# Fitting a nanobody to elongation factor P

This site on Mycoplasmoides elongation factor P mixes hydrophobic strand residues with acidic side chains. A binder has to cover the greasy surface without stranding charges or backbone groups away from water. All structures and binding effects here are computed, and however plausible, none has been measured.

Target sequence: MANFIPAKDLRSGHTIVWKNDLYQVLDHSFNKTAMRGGIVKCKIKNLKTGAIITQEFTGERLEQAVIDRVKANYSYESDNGYIFYNATTFDEIIIAKDLMNWEKNFLSDNLEVTISLYENRILGINLPETVSVLVVEAEDAVKGDTATALTKKAWLESGLEVIVPQFIKSGEVINVSTVDGKYKSR

Starting nanobody: QVQLVESGGGLVQAGGSLRLSCAASGFIDRIRVLWWYRQAPGKEREWVAAITSRNGRTWYADSVKGRFTISRDNAKNTVYLQMNSLKPEDTAVYYCNVAADDPGRGLVNYWGQGTQVTVSA

Predicted complex (target, then binder):
């Protein structure tokens, strides 16, 4: 069902279909009254290209995109991308590898994520803020007096490097932030 | 459950080679990482090498880099440790260890019984 929104009602976070592309409204400013009808300036981001522009609208009604957010569970990596299954319908969802450069570091079997869709097009994936990950290798702990060395390097199943406390060992499960990749707890 | 059986150990002269095998059975599709460890008499168990199931990435302890190679044969559900240029200090019981997603239990470590490697001078 198509929804239309007057440009004057656009706010940060709205998604619109404009010139055949999806744009997210980042900022809404300058609702000034001009000669007739106000001029609305919006900073909008093309969700396909990432380009950010400032666009003026005068009295226009714009198609608002209805974004579906579905829960899905990660299953495995294939040649065609990362395979997820809808948590309710069990429909397969494939996310292309080039969309997963950061997120691939945190995937594990059955990890529940939220996938944003517009019609059948995948817009993005949201990971849990913190995930449990397996440490494959950790640097040896510093023995004796360690007054200056409180942390060391470790590497996850994905190959991602994480700075961890000296007591972390290979084979342990740790909690890391999916936002910045930092160690949170054991 | 996962069961692990090591084999291929034995007595070898310094400079020689051995290939250890770790045969896995049970929930083998759920194995995420396989490690080789070794333990010499009177010493702590030490990590030797690792291989991930997802992407085949490998890691080696500094003491064995360039001499040991970890590999897998998915058709046989077996991971190998090829040990070349063996030294007397490589003498130990060698263990394989896996982390696997066990249904209903989460991530669980399983250990083999070990295989003896003895390197004579």
């Amino acid at each position: 069902m198509a929804n239309f929104i007057p440009a004057k009602d656009l706010r940060s976070g709205h998604t619109i279909v404009w010139k055949n592309d999806l744009y997210q409204v980042l900022d809404h400013s300058f609702n000034k009254t001009a000669m007739r009808g106000g001029i609305v300036k919006c900073k909008i981001k093309n969700l396909k290209t990432g380009a950010i522009i400032t666009q003026e609208f005068t009295g226009e009604r714009l198609e608002q995109a209805v974004i579906d957010r579905v829960k899905a569970n990660y299953s495995y990596e294939s040649d065609n991308g990362y395979i997820f299954y809808n948590a309710t319908t069990f429909d397969e969802i494939i996310i292309a590898k080039d969309l997963m450069n950061w997120e691939k570091n945190f995937l594990s079997d059955n990890l529940e994520v939220t996938i944003s869709l517009y019609e059948n097009r995948i817009l993005g994936i949201n990971l849990p803020e913190t995930v449990s990950v397996l440490v494959v290798e950790a640097e040896d702990a510093v023995k004796g007096d360690t007054a200056t060395a409180l942390t060391k390097k470790a590497w996850l199943e994905s190959g991602l490097e994480v700075i961890v406390p000296q007591f972390i060992k290979s084979g342990e499960v740790i909690n890391v932030s999916t936002v910045d990749g930092k160690y949170k707890s054991r | 459950q996962v069961q692990l059986v090591e084999s291929g150990g034995g007595l070898v002269q310094a400079g020689g080679s051995l290939r250890l095998s770790c045969a896995a059975s049970g929930f083998i599709d759920r194995i995420r990482v396989l490690w080789w460890y070794r333990q010499a008499p009177g010493k702590e168990r030490e990590w030797v090498a690792a291989i991930t199931s997802r992407n085949g990435r490998t890691w080696y302890a500094d003491s064995v880099k360039g001499r040991f190679t970890i590999s897998r044969d998915n058709a046989k559900n077996t991971v190998y440790l090829q040990m070349n240029s063996l030294k007397p200090e490589d003498t130990a019981v060698y263990y394989c260890n896996v982390a696997a997603d066990d249904p209903g239990r989460g991530l669980v470590n399983y250990w083999g019984q070990g295989t003896q490697v003895t390197v004579s001078a």

Numbering runs sequentially along each chain, without an antibody scheme. Initially, the binder's CDR1 lies against target L134, V136 and E157, while binder W47 and W59 rest on target E137. Each variant is built on the best design so far, the baseline, and compared with it.

## R30L/N55Y/R57K/L107R

Binder R30 and N55 graze target D109 and E157 respectively, while R57 rests on target G159 and binder L107 on target L134. The modelled interaction gets weaker, and the baseline stands. No reliable pose emerges. Putting a charge against leucine may be costly, but the four effects cannot be separated.

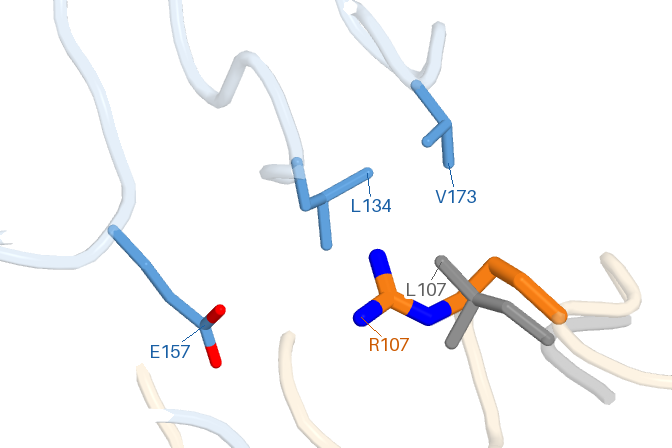
L107R overlaid on the baseline pose near target L134, E157 and V173, with the old side chain gray, the new orange and target residues blue. The close-ups each come from a single predicted structure, whose polar contacts are dashed; the text goes by what most predictions agree on, which may be fewer bonds.

## R57L

In CDR2, R57 lies against target G159. With leucine the modelled interaction gets stronger, and R57L is carried forward. L57 only skims target E157, S158 and G159, but binder T52 now presses against E157. Perhaps the shorter side chain lets the loop settle differently.

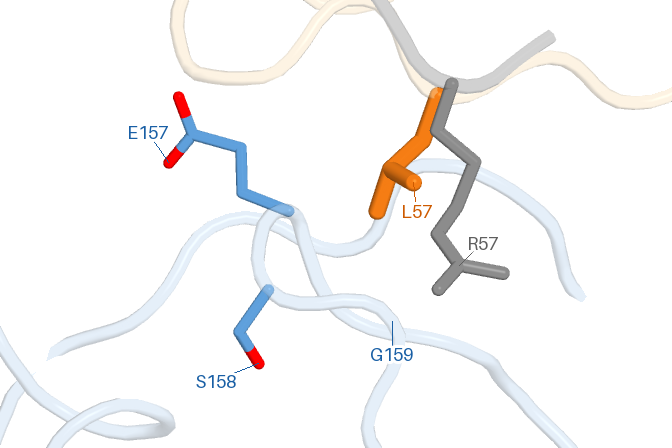
R57L beside target E157, S158 and G159.

## D29S/T52V/L107V/N109D

Binder D29 has no consistent partner, T52 contacts target E157, L107 covers target L134, and N109 brushes target G171. The variant is far inferior by the score and is dropped. Its placement is uncertain, so contacts cannot identify a culprit.

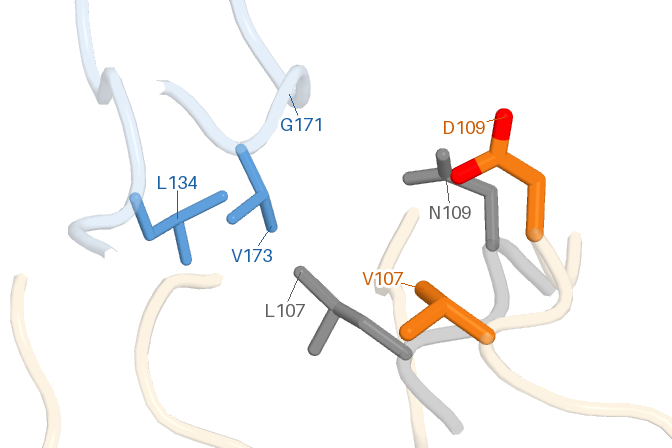
L107V/N109D on the baseline pose, with target L134, G171 and V173.

## R32K/V33S/R54G/N109L

In CDR1, R32 forms a salt bridge with target E157, and V33 nestles among target L134, V136 and E157. Binder R54 grazes target K104, L107 and S158, and binder N109 target G171. The modelled interaction becomes much weaker, with no dependable pose. Serine would offer the hydrophobic patch less than valine does, though that is only one possible cause.

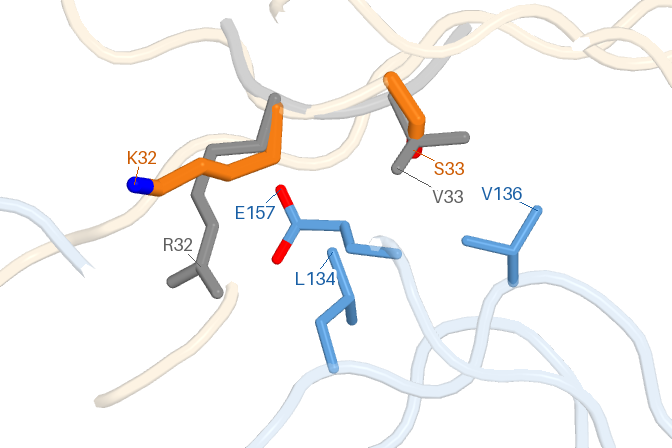
R32K/V33S on the baseline pose, near target L134, V136 and E157.

## T52H

T52 in CDR2 sits against target E157. Histidine makes the modelled interaction much weaker, and the binder cannot be placed reliably. The ring is probably too bulky for the space threonine occupies.

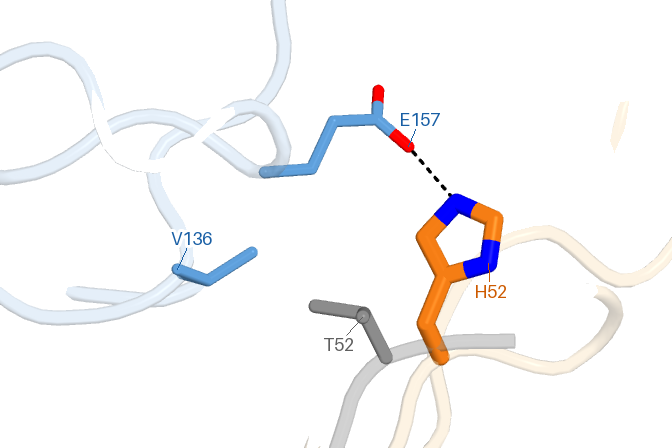
T52H with target V136 and E157.

## R105Y/N109S

Both positions are in CDR3, where R105 has no lasting target contact and N109 just reaches target G171. The pair is superior by the score and joins the baseline. Neither new side chain holds a steady contact, so the interface does not explain the gain.

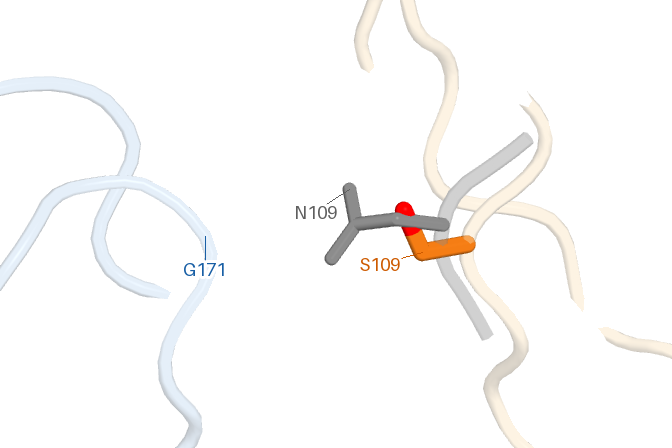
N109S near target G171.

## A99Y

The small A99 of CDR3 lightly touches target L134. Tyrosine proves far inferior by the score. It nevertheless lies against target L134 and G171 and hydrogen-bonds to the G171 backbone. Accommodating the ring may cost more than these contacts return, although the contacts themselves show no reason for the loss.

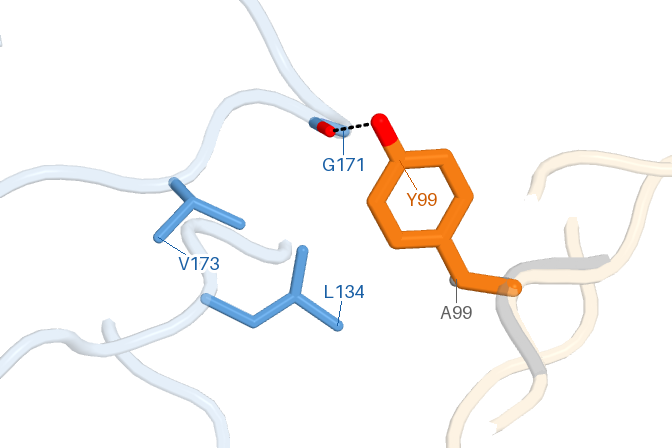
A99Y among target L134, G171 and V173.

## D29R/R30P/T52V/L107I

CDR1 residues D29 and R30 have no steady partners, while binder T52 meets target E157 and binder L107 meets target L134. The modelled interaction strengthens, and all four substitutions are kept.

R29 forms a salt bridge with target D109, V52 contacts target V136 as well as E157, and I107 shifts onto target V173. Binder N55 also gains a hydrogen bond to the E157 backbone. Charge pairing and better hydrophobic fit are both plausible contributors, but neither is isolated. T52V also appeared in a rejected variant, so a group's outcome says little about each member.

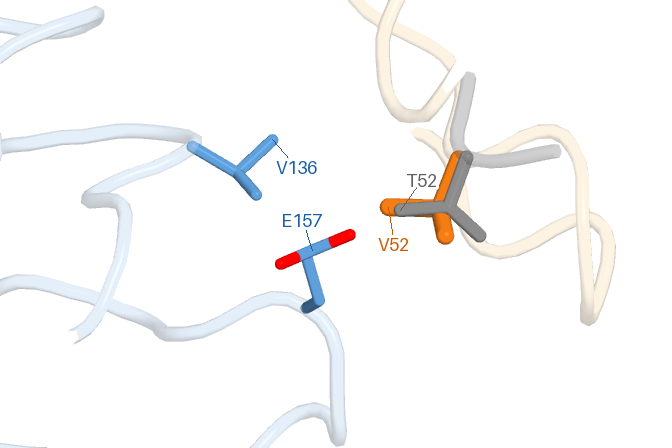
T52V beside target V136 and E157.

## R54Y

R54 in CDR2 skims target E157 and S158. With tyrosine the modelled interaction is essentially unchanged, and arginine stays. The ring makes the same glancing contacts, suggesting that this position is peripheral.

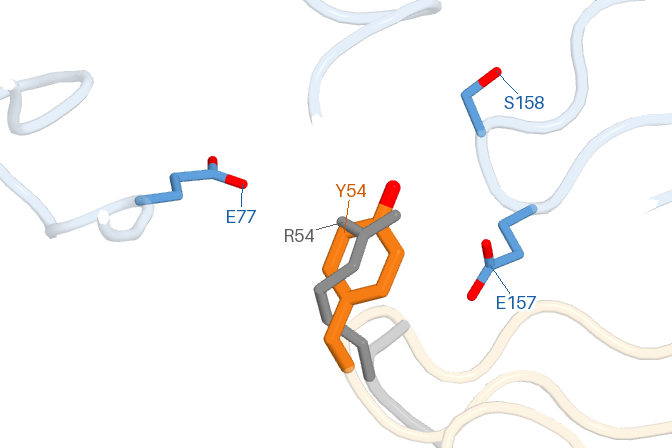
R54Y with target E77, E157 and S158.

## W35Y

W35 in CDR1 lies against target L134 and G171 and hydrogen-bonds to the backbone of target V136. By the score, tyrosine is far inferior. It only brushes target V135, V136 and G171, and the hydrogen bond is gone. The indole apparently supplies both breadth and a well-placed donor, a geometry that a phenol cannot copy.

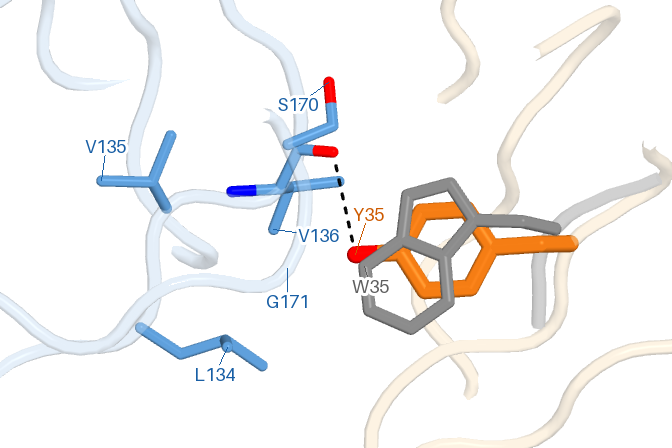
W35Y with target L134, V135, V136, S170 and G171.

## R32E

Binder R32 both leans on target E157 and pairs with its charge. Reversing the binder's charge leaves the modelled interaction much weaker and the pose unresolved. The likely reason is that a salt bridge gives way to repulsion between carboxylates.

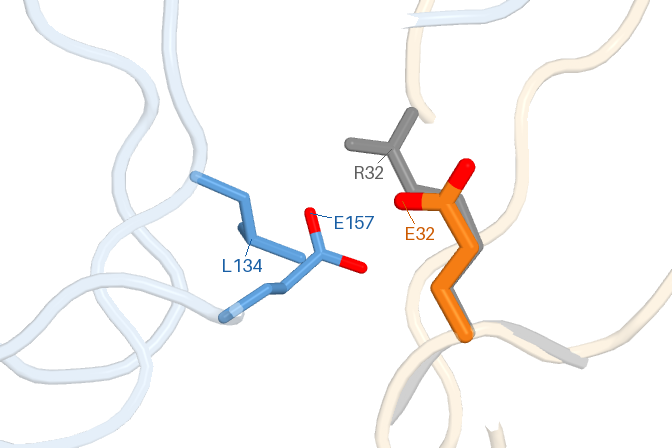
R32E on the baseline pose, near target L134 and E157.

## R32S/V33E/L57I/I107N

Binder R32 pairs with target E157, and V33 contacts target L134, V136 and E157. L57 grazes the target from E157 to G159, while I107 rests on target V173. This combination is far inferior by the score and yields no trustworthy pose. Removing the salt bridge while making two hydrophobic contacts polar could account for that.

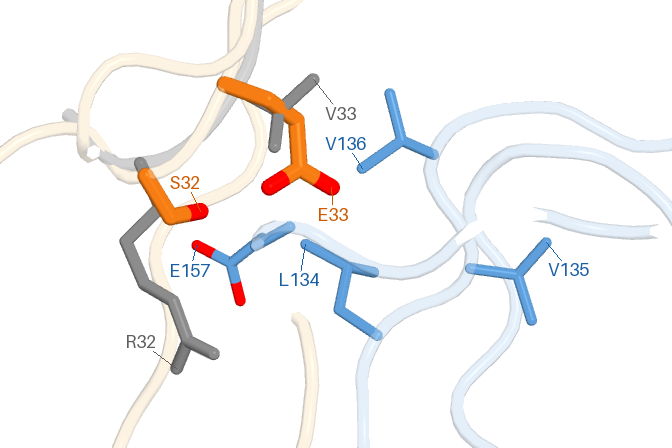
R32S/V33E on the baseline pose, with target L134, V135, V136 and E157.

## V33T

Binder V33 sits among target L134, V136 and E157, and threonine exchanges one of its methyls for a hydroxyl. The modelled interaction gets much weaker, and no convincing pose remains. Since the shape hardly changes, the probable cost is burying a polar group without a suitable partner.

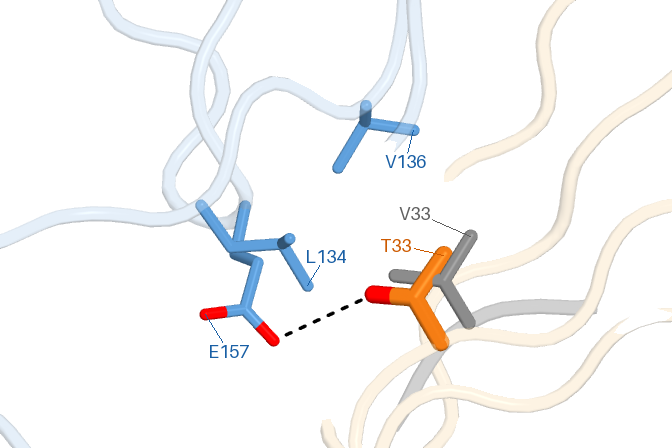
V33T beside target L134, V136 and E157.

## R29K/R32E/V33F/N55D

Binder R29 and R32 form salt bridges with target D109 and E157 respectively. V33 occupies the hydrophobic patch, and N55 bonds to the target E157 backbone. The result is far inferior by the score, with no reliable placement. R32E was already very damaging alone, so little can be concluded about its companions.

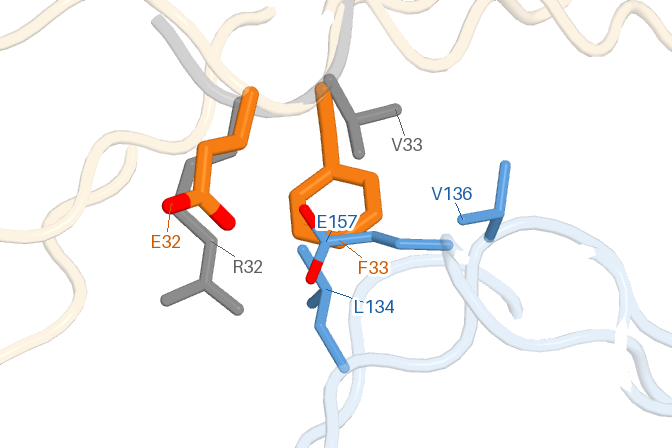
R32E/V33F on the baseline pose, near target L134, V136 and E157.

## G106R

G106 in CDR3 makes no persistent contact with the target. Arginine gives a stronger modelled interaction and enters the baseline. It has no steady partner either, but its neighbors gain some: Y105 settles on target D109 and N110, and I107 adds target L134. Meanwhile binder R29 loses its salt bridge to target D109. Replacing a flexible glycine may favor a loop shape that presents those neighbors better.

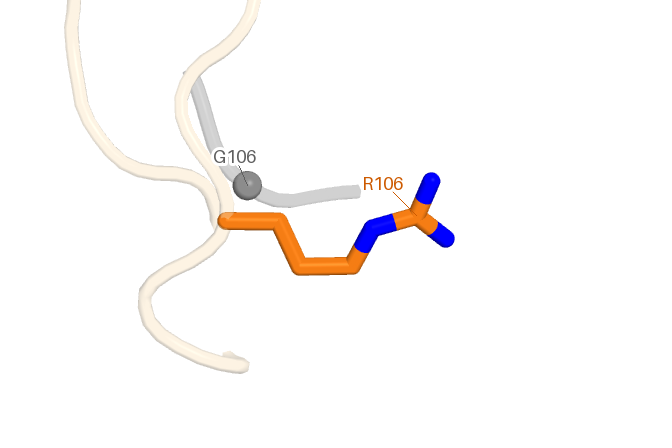
G106R, with no target residue close enough to draw.

## R32K/V33G/V52T/R54Q

Binder R32 pairs with target E157, V33 covers the hydrophobic patch, V52 contacts target V136 and E157, and R54 grazes target E77, E157 and S158. The modelled interaction weakens sharply, leaving the pose uncertain and the baseline in place. Losing the V33 side chain is a reasonable suspect given V33T, but the other substitutions may contribute.

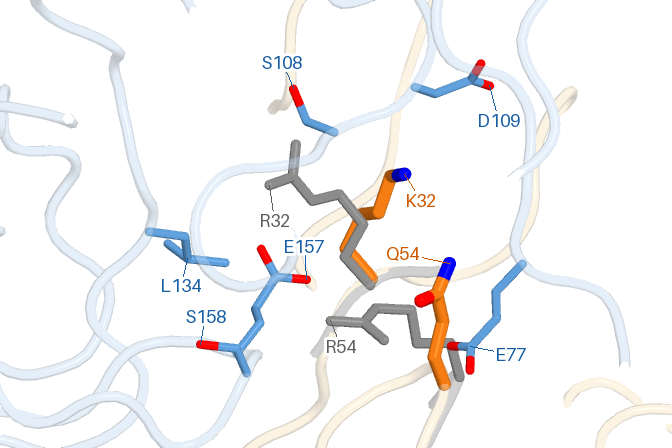
R32K/R54Q on the baseline pose, with target E77, S108, D109, L134, E157 and S158.

## The resulting design and the target's preferences

The best design carries D29R/R30P/T52V/R57L/R105Y/G106R/L107I/N109S. It is far superior to the start by the score, and its interface is predicted with confidence.

Final sequence: QVQLVESGGGLVQAGGSLRLSCAASGFIRPIRVLWWYRQAPGKEREWVAAIVSRNGLTWYADSVKGRFTISRDNAKNTVYLQMNSLKPEDTAVYYCNVAADDPGYRIVSYWGQGTQVTVSA

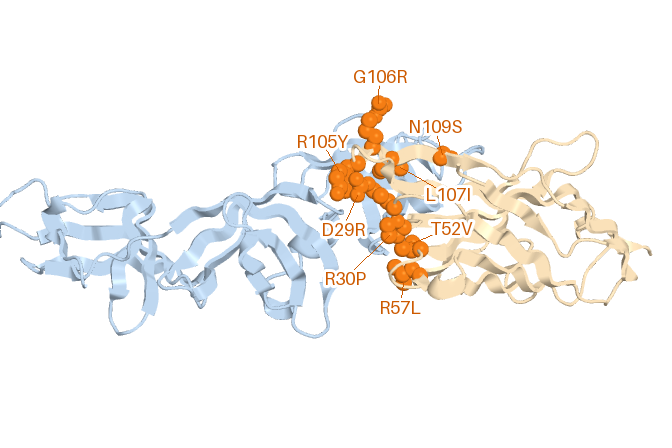
The final complex, with the target pale blue, the binder pale orange and side chains that differ from the start as orange spheres.

The predictions favor a preserved CDR1 core: arginine at 32 for target E157, nonpolar valine at 33 against target L134 and V136, and tryptophan at 35 to reach the V136 backbone. Lysine at 32 appears only alongside substitutions of V33, so its suitability remains open. Binder W47 and W59 cover target E137 but are never varied.

Around that core, the favored design places V52 against target V136 and E157, N55 at the E157 backbone, Y105 on target D109 and N110, and I107 on target L134 and V173, though none of these contributions is isolated. Leucine at 57 and arginine at 106 each help as single substitutions, apparently indirectly. The predictions argue against an acid at 32, polarity at 33, a smaller ring at 35, and bulky rings at 52 or 99, even when a ring adds contacts.